# Mutating a nanobody against a tail terminator

The target is a tail terminator protein, or possibly one domain of it: MSARHFIYGSMVEDSELLELVGELNPRIFAKKTMTSSKEIHPFIVYKLGNETLEVANEEWEASRQFFQIWVHDYHDSDTGDYETIDKVIERLRKIFYLKNSKEEGVWITNWVETSQDLNDDTLNTLFKYVRFQLIRRAQ

The starting binder is a 113-residue nanobody: DVQLQASGGGSVQAGGSLRLSCVASQNNIFSKTAGWYRQVPGSQRERVALISGDRLKYAGSVEGRFTISRDNAKNSIYLQMNNLKPEDSAVYYCRAVRGLIYWGQGTQVTVSS

The predicted pose of the binder on its target:
């Protein structure tokens, strides 16, 4: 399994996250290609960064890769509400708190940073992002 | 290429019991998160029961009456439905989450009063 499948799988396997972003059809996307919103609950976009060598020896290699998760919510400009976004980010930090998977070769995940309050004028959303790193055994 | 096959549905009178089964075509599909969902025509599909690791969750309307279980050796999950009520009538779908989300084709449960 790839790092992408590990990240997505970790999110959709968490029932509390799905209650926030859609139980039946989770609004968790690998790219920002959303249509105009009629949805009332937040959505997630995630992307992987560069994979770089962390450590190598004659028997194995380990890589480091950052990944970033954006949490958007459609909201009228009159009320501005980051509370739901913050709940999603809090849940994401729990999902990826020192997470490992021997099956996917992931040794650990670490929180790196959480953004300030942001907005996207093109999507008409409020958003924040959270960045993690993962260390995994390379092939 | 992963297939989930649900079975065990049928017609039963209120107060009766049914046991649903779902078998996956590949090993370890139910090893992480799996569940049962149901859908009445014209409504959204809803979660009935979930098993994730050692955690079990049930919809409030079925708690105490339904039991989800898993048998990894048989690559199967089950839903024991006791004390059935007419409002339990629906198509029941199994779901597995293992890196991806996989759905079964559904099995009809009909409860008459």
């Amino acid at each position: 399994m790839s790092a992408r499948h590990f990240i997505y799988g970790s999110m959709v396997e968490d029932s509390e996250l799905l209650e926030l972003v859609g139980e039946l059809n989770p609004r968790i996307f690998a790219k920002k290609t959303m249509t105009s919103s009629k949805e009332i609950h937040p959505f997630i976009v995630y992307k992987l960064g560069n994979e770089t060598l962390e450590v190598a020896n004659e028997e194995w290699e380990a890589s480091r890769q950052f990944f970033q998760i954006w949490v958007h919510d459609y909201h009228d400009s009159d009320t501005g509400d980051y509370e739901t976004i913050d709940k999603v980010i809090e849940r994401l930090r729990k999902i990826f708190y020192l997470k490992n998977s021997k099956e996917e070769g992931v040794w650990i995940t670490n929180w790196v940073e959480t953004s300030q309050d942001l907005n996207d004028d093109t999507l008409n959303t409020l958003f924040k992002y959270v960045r993690f790193q993962l260390i995994r055994r390379a092939q | 290429d992963v297939q989930l096959q649900a079975s065990g549905g049928g017609s039963v009178q209120a107060g009766g019991s049914l046991r649903l089964s779902c078998v996956a075509s590949q090993n370890n599909i139910f090893s992480k998160t799996a569940g049962w969902y149901r859908q009445v025509p014209g409504s959204q599909r809803e979660r009935v029961a979930l098993i994730s690791g050692d955690r079990l969750k049930y919809a409030g309307s079925v708690e105490g009456r339904f039991t989800i279980s898993r048998d990894n050796a048989k690559n199967s999950i089950y839903l024991q439905m006791n004390n059935l009520k007419p409002e339990d009538s629906a198509v029941y779908y199994c779901r597995a989450v293992r890196g991806l989300i996989y759905w079964g084709q559904g099995t009809q449960v009909t409860v008459s009063s």

The site on the target is mostly helical and rich in glutamate. Its helices contribute H5, Y8, G9, V12, E13, S15, E16, L18, E19 and E103, while E23, L24 and P26 lie in a loop region.

Residues are numbered sequentially along each chain, not by an antibody scheme. The nanobody's variable loops are CDR1, CDR2 and CDR3, and the rest is framework. Each candidate carries one mutation of the best design so far. All structures and effects come from computation, not experiment.

## I101P

Q: Binder I101, in CDR3, rests against target V12 and P26. Is I101P predicted to be affinity-enhancing, affinity-reducing or affinity-neutral?

A: Affinity-reducing, in the prediction, so the starting design stays. The candidate has no reliable modelled pose. Proline may fit this nonpolar patch less well or restrict the loop's backbone.

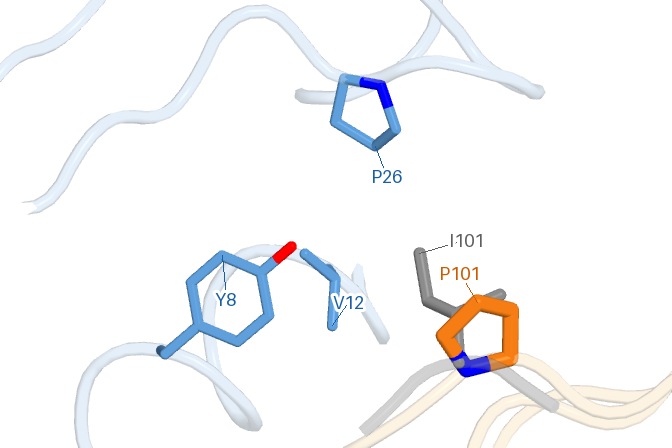
I101P near target Y8, V12 and P26, with the old side chain gray, the new one orange and target residues blue. Dashes in these pictures mark polar contacts in a single prediction; some don't hold up in repeat predictions, and the text doesn't count them.

## V97I

Q: Binder V97, in CDR3, lies against target V12 and E13. Would switching to V97I improve the design?

A: Yes, a predicted improvement, and V97I is carried forward. I97 touches the same residues, and the backbone of binder G99 gains a hydrogen bond to target E13. Meanwhile binder K32 loses its salt bridge to target E104, and binder T33 and I101 lose their packing against target E13 and V12, respectively. The benefit may come from the loops settling differently.

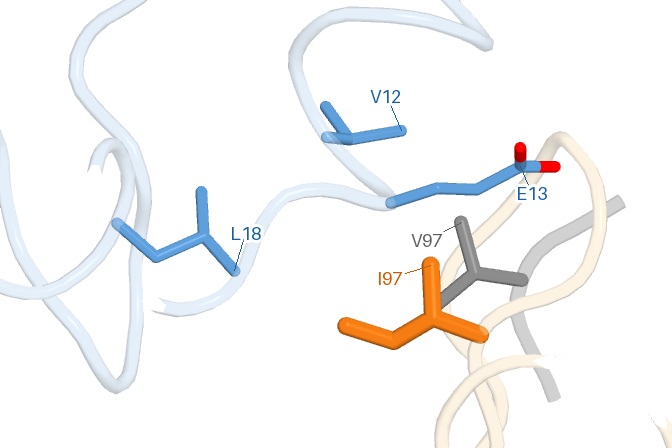
V97I with target V12, E13 and L18.

## R95N

Q: Binder R95, in CDR3, forms a salt bridge with target E23 and a hydrogen bond to its backbone. Is R95N expected to keep, gain or lose binding?

A: It is expected to lose a great deal, and R95 stays. No dependable pose emerges. Asparagine is short and neutral, so it probably cannot replace arginine's reach or charge.

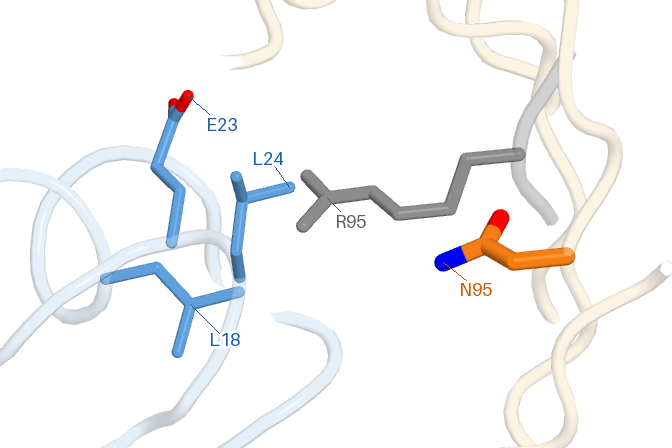
R95N with target L18, E23 and L24.

## K32E

Q: Binder K32, in CDR1, now leans on target E13 and forms a salt bridge with it. What is the consequence of K32E for binding?

A: Greatly reduced predicted binding, so the mutation is dropped. The candidate cannot be placed with confidence. Reversing the charge probably turns attraction to target E13 into repulsion.

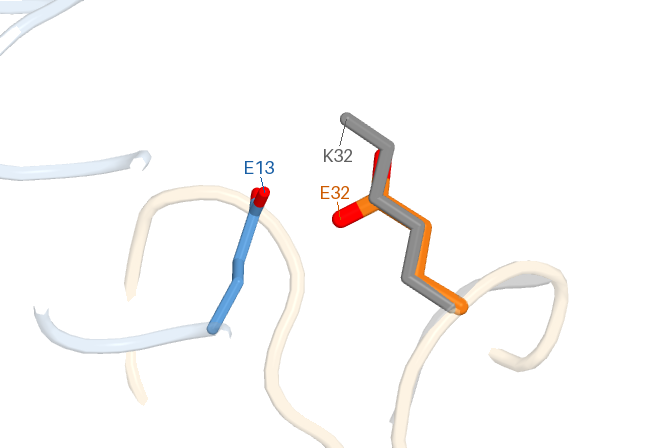
K32E, laid onto the earlier design's pose, with target E13.

## K57P

Q: Binder K57, in CDR2, forms a salt bridge with target E19. After K57P, how well does the nanobody bind?

A: Far less well than before, by prediction, and K57 is retained. The bound arrangement is uncertain. Proline removes the positive charge and may also distort the backbone, and this candidate cannot separate those effects.

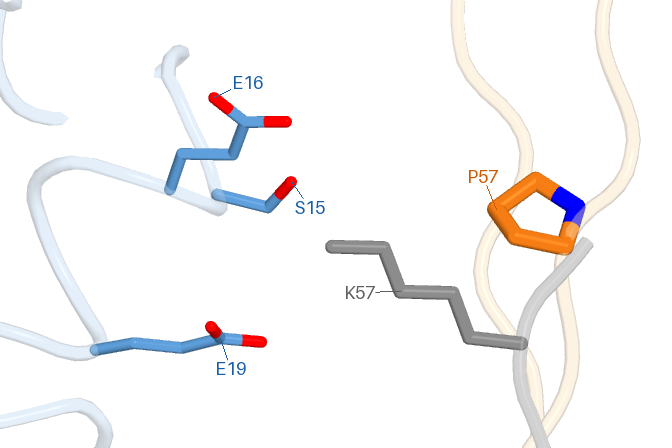
K57P with target S15, E16 and E19.

## R95W

Q: Binder R95 holds both the side chain and the backbone of target E23. Would R95W help or hurt the interaction?

A: It is predicted to hurt badly, and is discarded. No convincing complex is found. Tryptophan is large but uncharged, which suggests that bulk cannot stand in for arginine's pairing with glutamate.

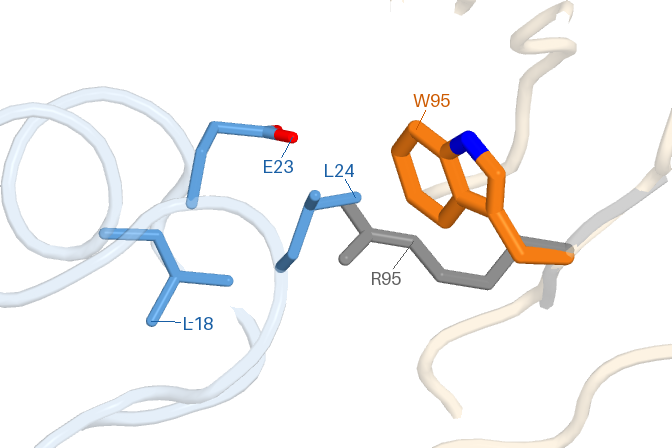
R95W, laid onto the earlier design's pose, with target L18, E23 and L24.

## L50Q

Q: Binder L50, in CDR2, only grazes target S15. Does L50Q count as affinity-enhancing, affinity-reducing or affinity-neutral?

A: Roughly affinity-neutral, as computed, so L50 stays. Q50 brushes target S15 and E23, while binder T33 loses a hydrogen bond to the backbone of target E13. Neither side chain seems engaged enough to matter much.

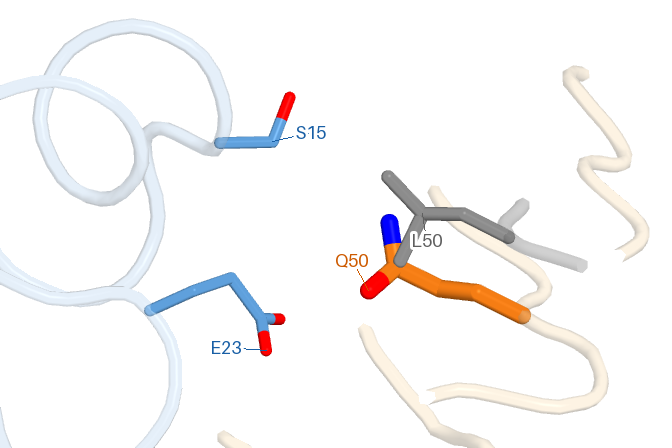
L50Q with target S15 and E23.

## L100Q

Q: Binder L100, in CDR3, makes only faint contact with target Y8. Would swapping the best design so far for the L100Q candidate be an improvement?

A: Yes, the prediction improves, and L100Q joins V97I. Q100 only skims target Y8 and V12, so the contacts do not explain the gain. A polar side chain may simply suit the edge of the interface.

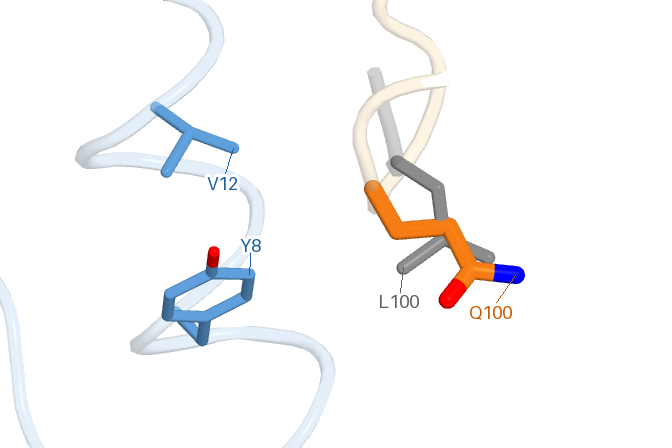
L100Q with target Y8 and V12.

## R95L

Q: Binder R95 ties CDR3 to target E23 through a salt bridge and a hydrogen bond. Should we expect R95L to keep, gain or lose binding?

A: A large loss is expected, and R95 again stays. The candidate has no trustworthy pose. Leucine's side chain can make neither interaction, and the similar results with asparagine and tryptophan point to a need for arginine's charge and hydrogen bonding.

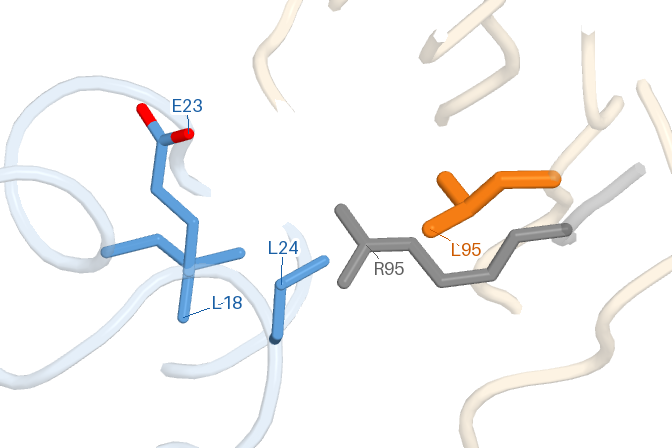
R95L with target L18, E23 and L24.

## Q100E

Q: Binder Q100, in CDR3, lightly touches target Y8 and V12. In brief, what does Q100E do to binding?

A: Predicted binding is essentially unaltered, so Q100 remains. E100 makes just a glancing contact with target H5. This position is probably peripheral enough to tolerate a negative charge, even near an acidic site.

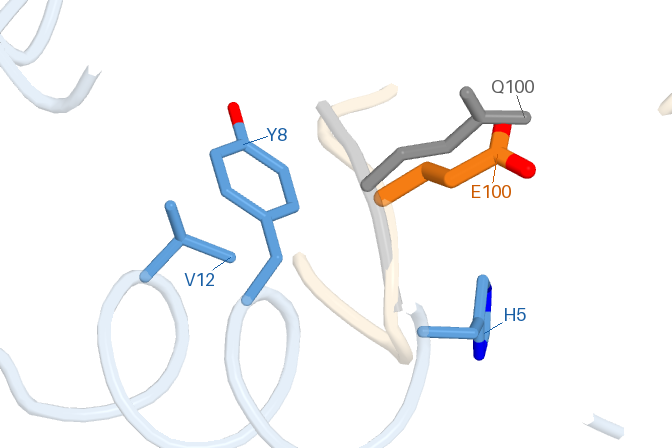
Q100E with target H5, Y8 and V12.

## I97E

Q: Binder I97, in CDR3, sits against target V12 and E13. How well does the nanobody bind after I97E?

A: Much less well, according to the prediction, and the mutation is set aside. Its placement is unresolved. Glutamate would put a negative charge beside target E13 and against nonpolar V12, both probably unfavorable.

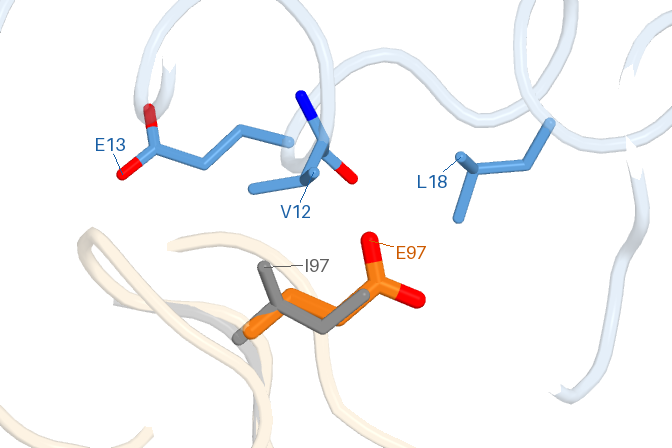
I97E, laid onto the earlier design's pose, with target V12, E13 and L18.

## K32R

Q: Binder K32, in CDR1, meets target E13 through packing and a salt bridge. Would K32R help or hurt?

A: Hurt, in the model, so K32 stays. R32 keeps both interactions and adds salt bridges to target E103 and E104, while binder K57 gains a hydrogen bond to target S15. These contacts do not explain the decline, a reminder that extra salt bridges need not make a better design.

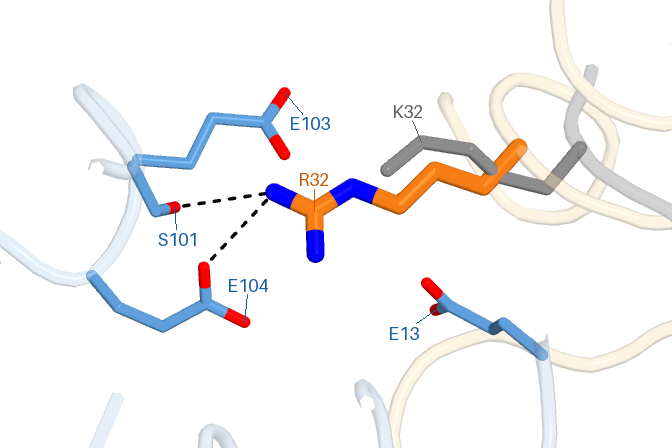
K32R with target E13, S101, E103 and E104.

## G99I

Q: Binder G99, in CDR3, hydrogen-bonds through its backbone to target E13. Is G99I affinity-enhancing, affinity-reducing or affinity-neutral?

A: It is computed to be affinity-reducing, and G99 is kept. I99 preserves the hydrogen bond and rests on target M1, and binder R98 gains a salt bridge to target E13. The contacts show no obvious penalty, but the loop may favor a shape that glycine adopts more easily.

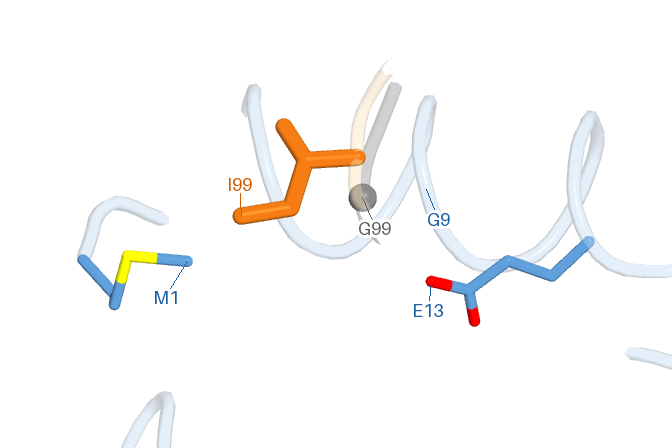
G99I with target M1, G9 and E13.

## I97A

Q: Binder I97 presses against target V12 and E13. Would the I97A candidate improve on the best design so far?

A: Yes, it is a predicted improvement, and I97A is adopted. A97 scarcely reaches those residues, but binder R98 gains a salt bridge to target E13, and binder I101 regains its packing against target V12. Since both a larger and a smaller side chain have brought gains here, the way CDR3 settles probably matters more than size alone.

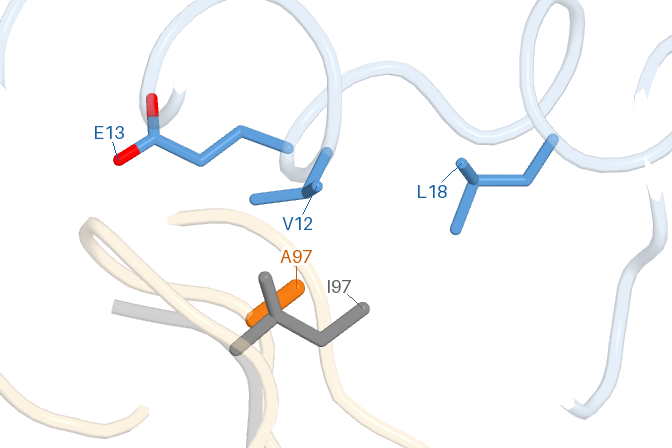
I97A with target V12, E13 and L18.

## S52R

Q: Binder S52, in CDR2, just brushes target S15. Is S52R expected to keep, gain or lose binding?

A: It is expected to lose binding, so S52 stays. R52 lies against target D14 and forms a salt bridge with it, but comes close to positively charged target R91. Binder R55 and R98 also lose their salt bridges to target E16 and E13, respectively. The repulsion and lost pairings plausibly outweigh the new one.

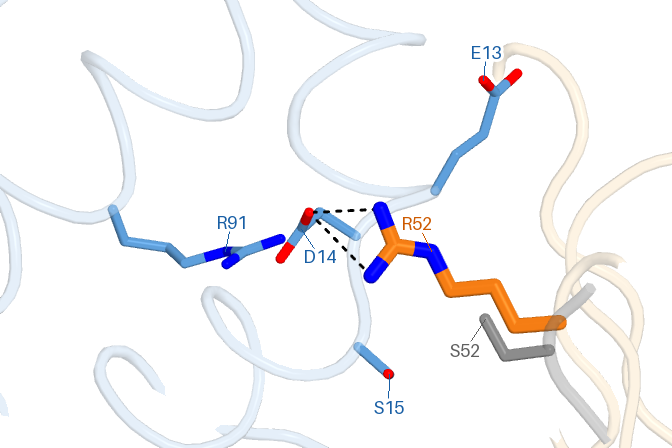
S52R with target E13, D14, S15 and R91.

## The final design: V97A + L100Q

The best design overall is V97A + L100Q, with position 97 reached by way of isoleucine. It is predicted to bind far better than the start, and its interface is modelled with confidence.

Its sequence is: DVQLQASGGGSVQAGGSLRLSCVASQNNIFSKTAGWYRQVPGSQRERVALISGDRLKYAGSVEGRFTISRDNAKNSIYLQMNNLKPEDSAVYYCRAARGQIYWGQGTQVTVSS

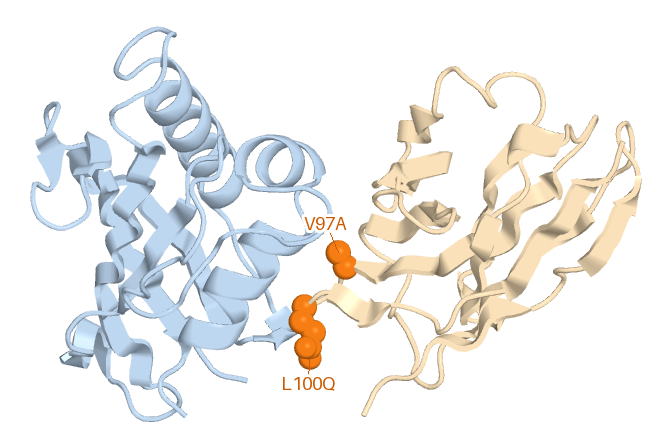
The whole final complex, with the target pale blue, the binder pale orange and the V97A + L100Q side chains as orange spheres.

## What this target wants from a binder

The predictions favor positive side chains facing the target's glutamates. The clearest case is binder R95 on target E23, where polar, aromatic and aliphatic replacements all fare far worse. They also favor lysine at binder position 32, beside target E13, and at 57, paired with target E19, although only proline is tried there.

Other modelled contacts are not tested by mutation. Binder R47 pairs with target E19 and E23, binder R55 with target E16, and binder R98 with target E13 and E103. Binder T33 hydrogen-bonds to the backbone of target E13. The binder's framework residues Y37, R45 and W103 gather around target L24, with Y37 also hydrogen-bonding to target E23.

In the binder's CDR3, the predictions favor a nonpolar residue at 97, with alanine the best of those tried, then glycine at 99, glutamine or glutamate at 100, and isoleucine at 101 against target V12 and P26. They disfavor glutamate at binder positions 32 and 97, proline at 57 and 101, and isoleucine at 99. Even at this acidic site, they also disfavor arginine at binder positions 32 and 52, despite the new salt bridges it makes.